# Nanobody variants against bacterial 5-hydroxyisourate hydrolase

The target is bacterial 5-hydroxyisourate hydrolase: MSLSTHVLDSARGRPAAGVPVRLESRKQDGWVPVAEATTDDDGRVREFVTDGPPEGVHRLVFDTETYFAGTRAFYPEVVVTFQITDAAEHHHVPLLLSPFAYSTYRGS

The starting nanobody, numbered sequentially along its chain, is: QLQLVESGGGLVQAGGSMRLSCAASGSSDDIWEGWHRQAPGKQRELVAAIMGGQTLYDDSVKGRFTISRDNTKNTVYLQMNSLKVEDTAVYYCARVIPGEDPRFYWGQGTQVTVSS

Every structure and binding outcome here is a computed prediction rather than a measurement.

Trial 1. Val96Leu/Arg103Trp is a much poorer predicted binder than the start, which remains the working design. In CDR3, the binder's Val96 originally rests against the target's Leu96, while Arg103 only grazes target Leu8. The variant cannot be placed reliably on the target, so we have no new contacts to tell us which enlargement does the damage.

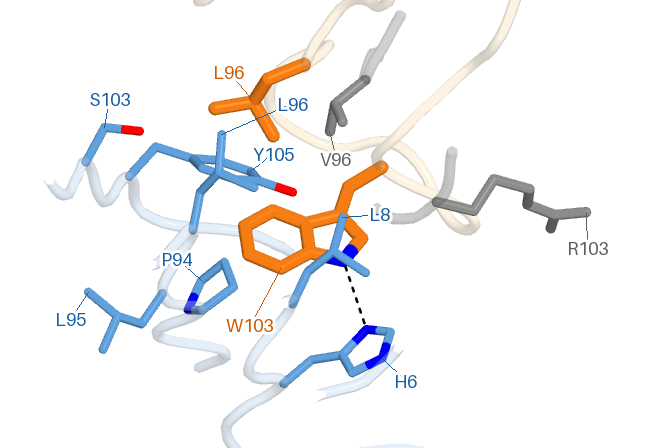
Val96Leu/Arg103Trp near target Leu8, Leu96 and Tyr105, with old side chains gray, new ones orange and target residues blue. Here and below, any dashes link polar atoms that lie close in one sampled model; the description keeps to bonds found in a majority of the models.

Trial 2. Trp32Phe is strongly favored by the calculation and becomes the working design. Either ring at this CDR1 position lies against target Ser10 and Leu96. Nearby, binder Val96 now reaches target Leu8, although binder His36 loses its hydrogen bond to the backbone of target Ala11, and binder Met51 and Pro102 give up some packing. My inference is that the smaller ring covers the same patch with less crowding.

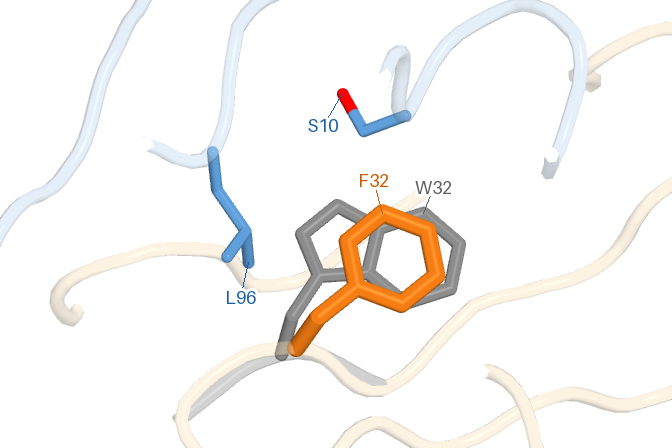
Trp32Phe with target Ser10 and Leu96.

Trial 3. Pro98Val leaves predicted binding essentially unchanged and is not kept. Valine sits against target Tyr105 as proline does, which suggests that either compact nonpolar side chain suits that ring. The neighboring CDR3 residues rearrange their hydrogen bonds to no net advantage.

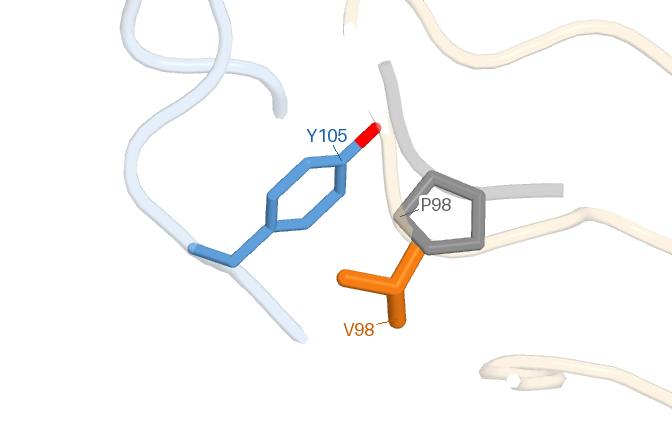
Pro98Val beside target Tyr105.

Trial 4. Pro102Thr is expected to hurt. The proline, in CDR3, nestles against target His6 and Leu8. Threonine trades that packing for a backbone hydrogen bond to His6 and a hydrogen bond to target Tyr105, while binder Glu100 loses its backbone bond to target His92. The new polar contacts apparently do not repay those losses.

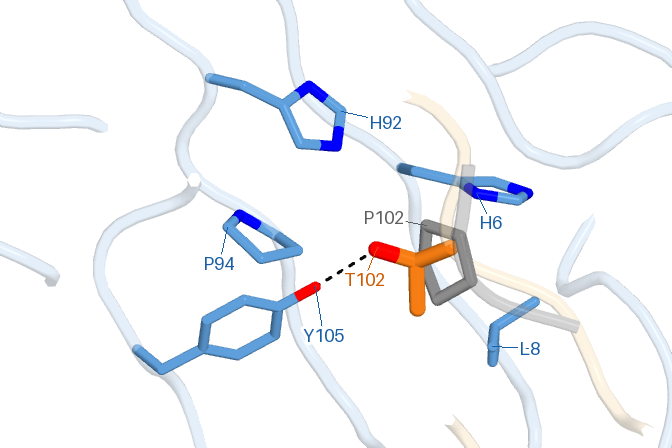
Pro102Thr among target His6, Leu8, His92 and Tyr105.

Trial 5. The calculation strongly disfavors Gly52Glu. Glycine in CDR2 hardly reaches target Ser103, whereas glutamate presses against it and forms a hydrogen bond. The added contact does not explain the result, though pulling a charged group partly out of water may cost more than the bond returns.

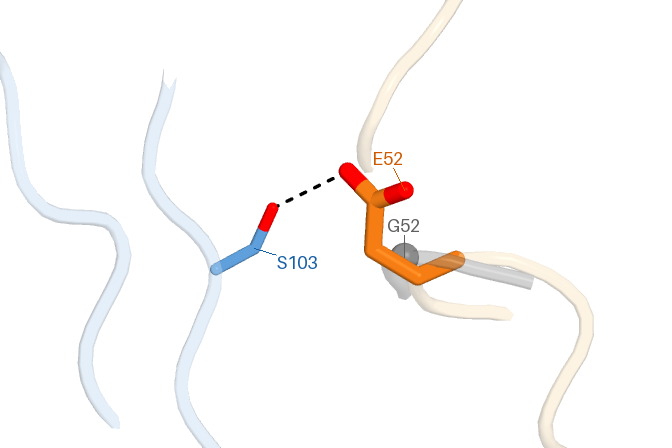
Gly52Glu beside target Ser103.

Trial 6. Gly99Lys/Pro102Lys gives a far poorer predicted binder. Position 99 in CDR3 loses its backbone hydrogen bond to target Tyr105 and finds no lasting replacement. Binder Lys102 leans on target His92 and bonds through its backbone to target His6, but the proline's packing is gone, as is the bond from binder Glu100 to His92. Either swap could be responsible.

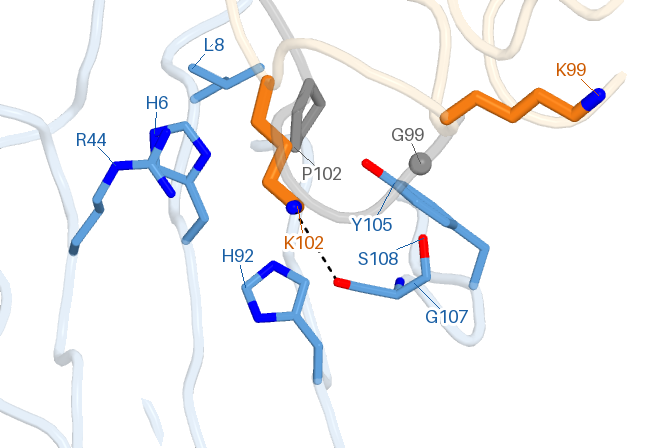
Gly99Lys/Pro102Lys with target His6, Leu8, His92 and Tyr105.

Trial 7. Ile31Phe/Asp101Ile is expected to hurt badly. In CDR1, phenylalanine keeps isoleucine's contacts with target Leu96 and Tyr105 and spreads onto Ser103 and Thr104. In CDR3, the salt bridge from Asp101 to target Arg44 gives way to simple packing. I suspect the lost charge pairing, but the bulkier ring may contribute too.

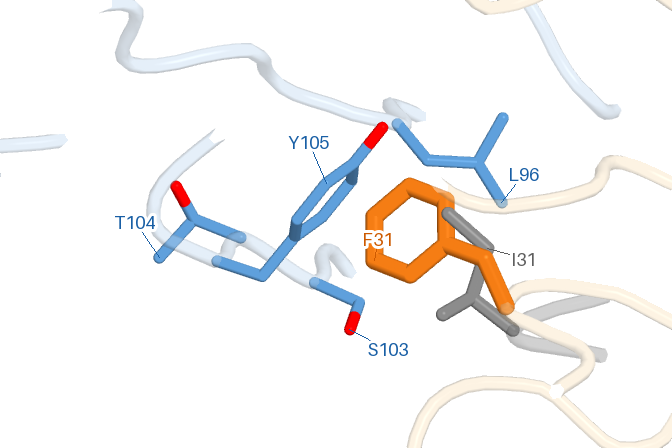
Ile31Phe with target Leu96, Ser103, Thr104 and Tyr105.

Trial 8. Arg103Leu/Phe104Trp is heavily disfavored by the calculation. Binder Arg103 has little contact to lose, but Phe104, also in CDR3, is cradled by target Leu8, Asp9, Ser10, Gly13 and Arg14. Tryptophan may be too large for that turn, although with paired swaps and no dependable model of the complex this remains a guess.

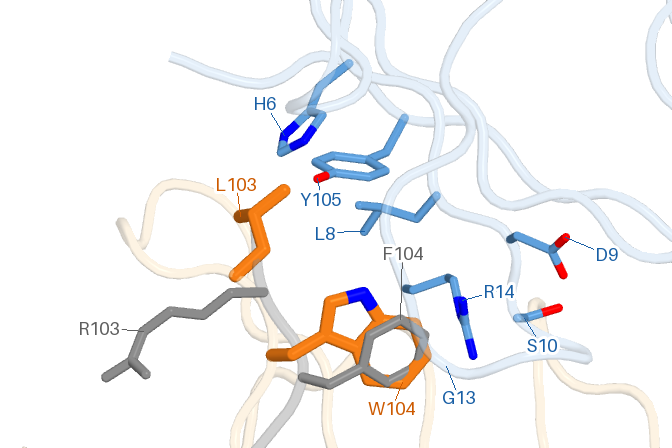
Arg103Leu/Phe104Trp near target Leu8, Asp9, Ser10, Gly13 and Arg14.

Trial 9. With Pro98Trp/Pro102Trp, the nanobody is a poorer predicted binder. Its Trp98 stays on target Tyr105, while Trp102 adds hydrogen bonding to target His6 and extends beyond the proline's footprint to target Pro94, Leu95, Leu96 and Tyr105. However, binder Ile31 leaves target Leu96, and binder Glu100 loses its bond to target His92. The large rings seem to gain surface at their neighbors' expense.

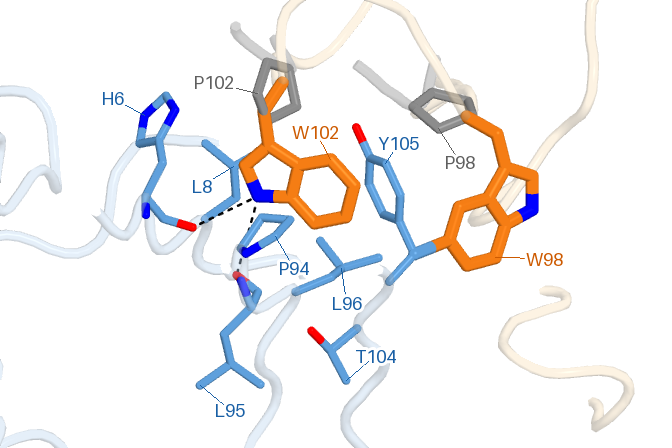
Pro98Trp/Pro102Trp with target His6, Leu8, Pro94, Leu96 and Tyr105.

Trial 10. Thr55Leu/Gly99Ser is expected to help, and both swaps enter the working design. Position 55 in CDR2 has no persistent target contact before or after, and serine keeps glycine's backbone hydrogen bond to target Tyr105. The contacts leave the gain unexplained. Serine might stiffen CDR3, but its effect cannot be separated from leucine's.

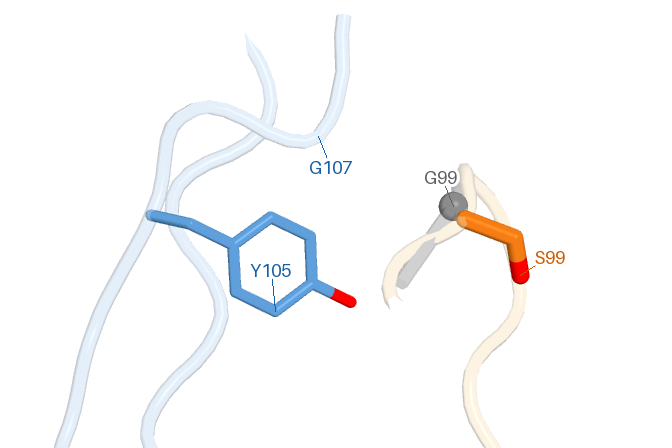
Gly99Ser beside target Tyr105 and Gly107.

Trial 11. Ph­e32Val/Phe104Ala makes a much poorer predicted binder, with no trustworthy placement on the target. It removes both the ring lying on target Ser10 and Leu96 and the ring filling the target's turn from Leu8 to Arg14. Such small replacements probably leave too little nonpolar surface to seat the nanobody.

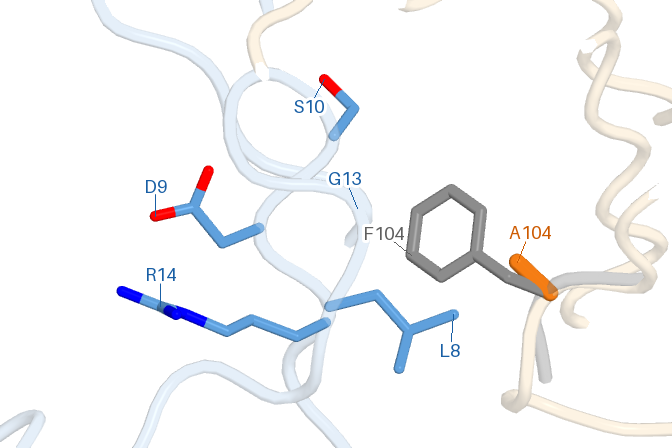
Phe104Ala, laid onto the earlier design's pose, with target Leu8, Asp9, Ser10, Gly13 and Arg14.

Trial 12. Ser99Phe is disfavored by the calculation. The backbone hydrogen bond to target Tyr105 survives, but the ring finds no packing partner on the target. Binder Glu100 exchanges its bond to target His92 and its packing against target Ser108 for a backbone bond to Ser108. New hydrogen bonds from binder Asp101 to target His6 and His92 apparently fail to compensate.

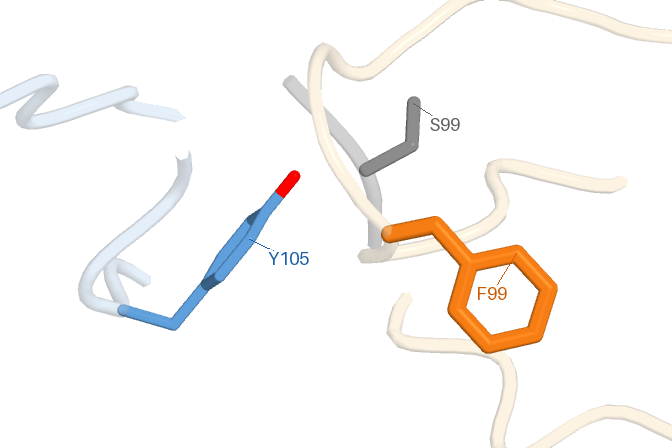
Ser99Phe beside target Tyr105.

Trial 13. Ile97Arg/Ser99Thr is a better predicted binder and takes over as the working design. Arginine in CDR3 only brushes target Tyr105, as isoleucine does, and threonine retains the backbone bond to that tyrosine. Binder Pro102 now also meets target Pro94, hinting that the loop settles more snugly, though neither swap can be credited alone.

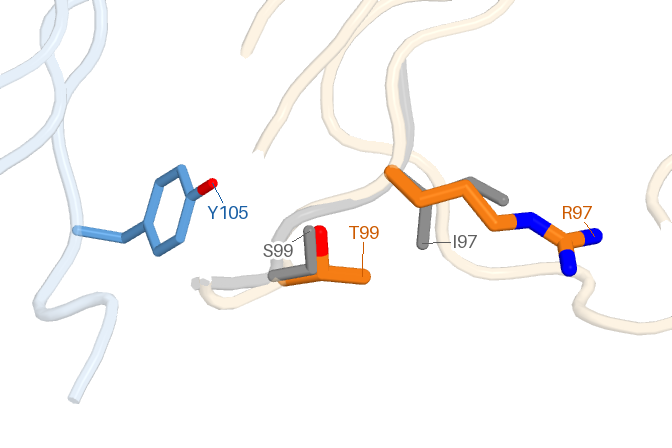
Ile97Arg/Ser99Thr beside target Tyr105.

Trial 14. Thr99Phe is expected to hurt a great deal. This time phenylalanine loses the backbone hydrogen bond and merely skims target Tyr105, while binder Asp101 and Pro102 gain hydrogen bonds to target His6. Together with trial 12, this suggests that a bulky ring here shifts the loop unfavorably.

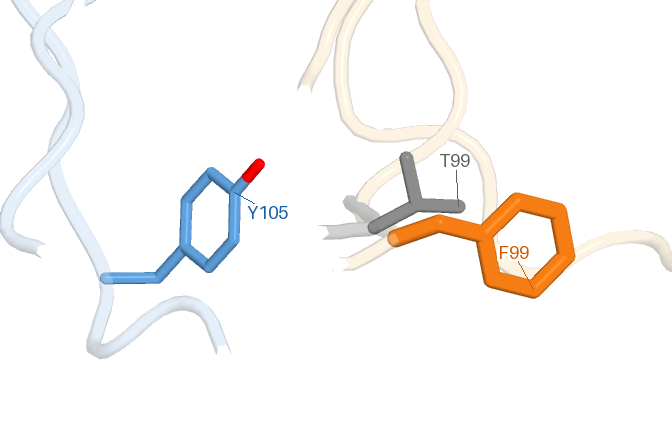
Thr99Phe beside target Tyr105.

Trial 15. The calculation disfavors Pro102Leu. Leucine preserves proline's contacts with target His6, Leu8 and Pro94 and adds Tyr105. Target Leu96 gains contact with binder Phe32 but loses binder Val96, and binder Ile31 slips off target Ser103. Since even a nonpolar replacement falls short, proline's constraint on the backbone probably matters.

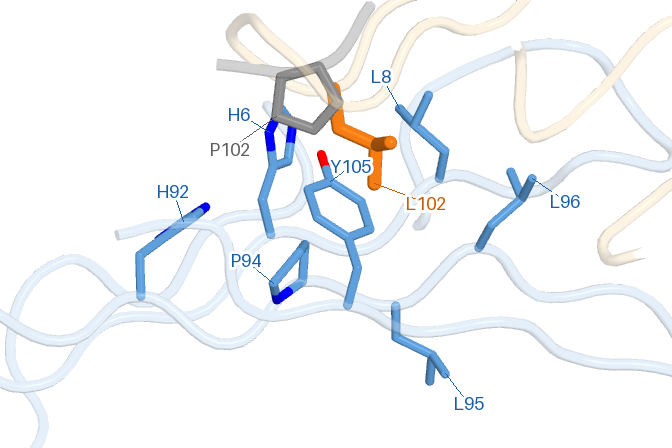
Pro102Leu among target His6, Leu8, Pro94 and Tyr105.

Trial 16. Ile31Gly/Leu56Val yields a far poorer predicted binder. Isoleucine covers target Leu96, Ser103 and Tyr105, whereas glycine scarcely reaches Leu96. Shortening Leu56 in CDR2 nearly removes its contact with target Ala101, and binder His36 also comes away from target Gly13. Lost packing is the likely cause, with each swap's share unknown.

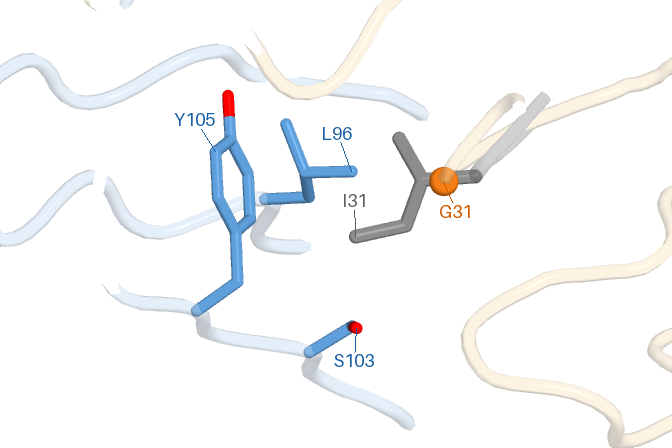
Ile31Gly with target Leu96, Ser103 and Tyr105.

Trial 17. Gly52Tyr/Arg103Lys is expected to hurt. Lysine, like arginine, makes only glancing contact with target Leu8. Tyrosine lies against target Ser103, which glycine hardly reaches, but binder Ile31 loses its own contact there and binder Pro102 parts from target His6. As with glutamate, a large side chain at position 52 may be hard to accommodate.

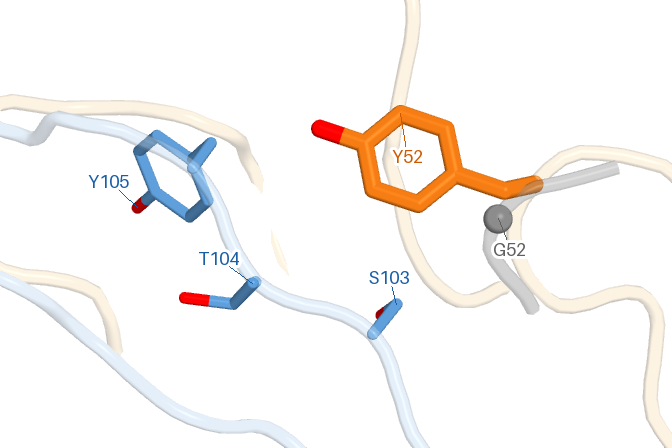
Gly52Tyr with target Ser103, Thr104 and Tyr105.

The best design comes from trial 13 and carries Trp32Phe/Thr55Leu/Ile97Arg/Gly99Thr. It is a much better predicted binder than the start, with a confidently modelled interface.

Its sequence is: QLQLVESGGGLVQAGGSMRLSCAASGSSDDIFEGWHRQAPGKQRELVAAIMGGQLLYDDSVKGRFTISRDNTKNTVYLQMNSLKVEDTAVYYCARVRPTEDPRFYWGQGTQVTVSS

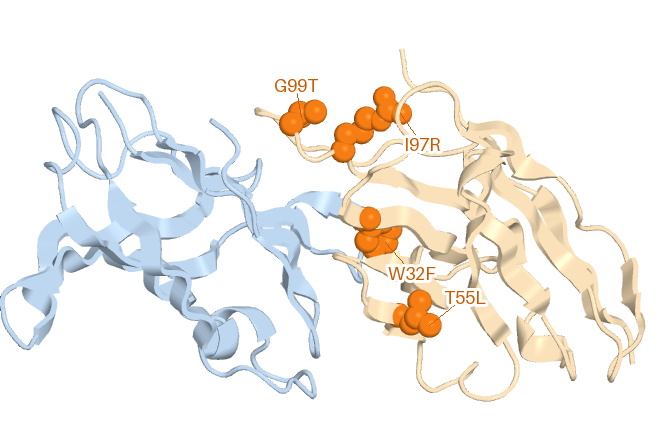
The final complex, with the target pale blue, the binder pale orange and side chains that differ from the start as orange spheres.

Against this target, the predictions favor closely fitted nonpolar side chains. On the binder, that means Ile31 and Val96 over target Leu96, phenylalanine rather than tryptophan at 32, Phe104 in the target's Leu8 to Arg14 turn, and Met51 and Leu56 around target Ala101. In CDR3 they favor proline at 102, proline or valine at 98, and a small residue at 99 whose backbone bonds to target Tyr105. Binder Leu55 and Arg97 are favored only as parts of paired swaps.

The favored design also keeps salt bridges from binder Asp101 and Asp59 to target Arg44 and Arg72, respectively. Binder His36 bonds to the backbone of target Ser10 and Ala11, and the backbone of binder Glu100 to target His92. The predictions argue against large side chains at binder positions 52 and 99, replacing Pro102, and trimming the nonpolar anchors. Extra contacts alone are not expected to make a better binder.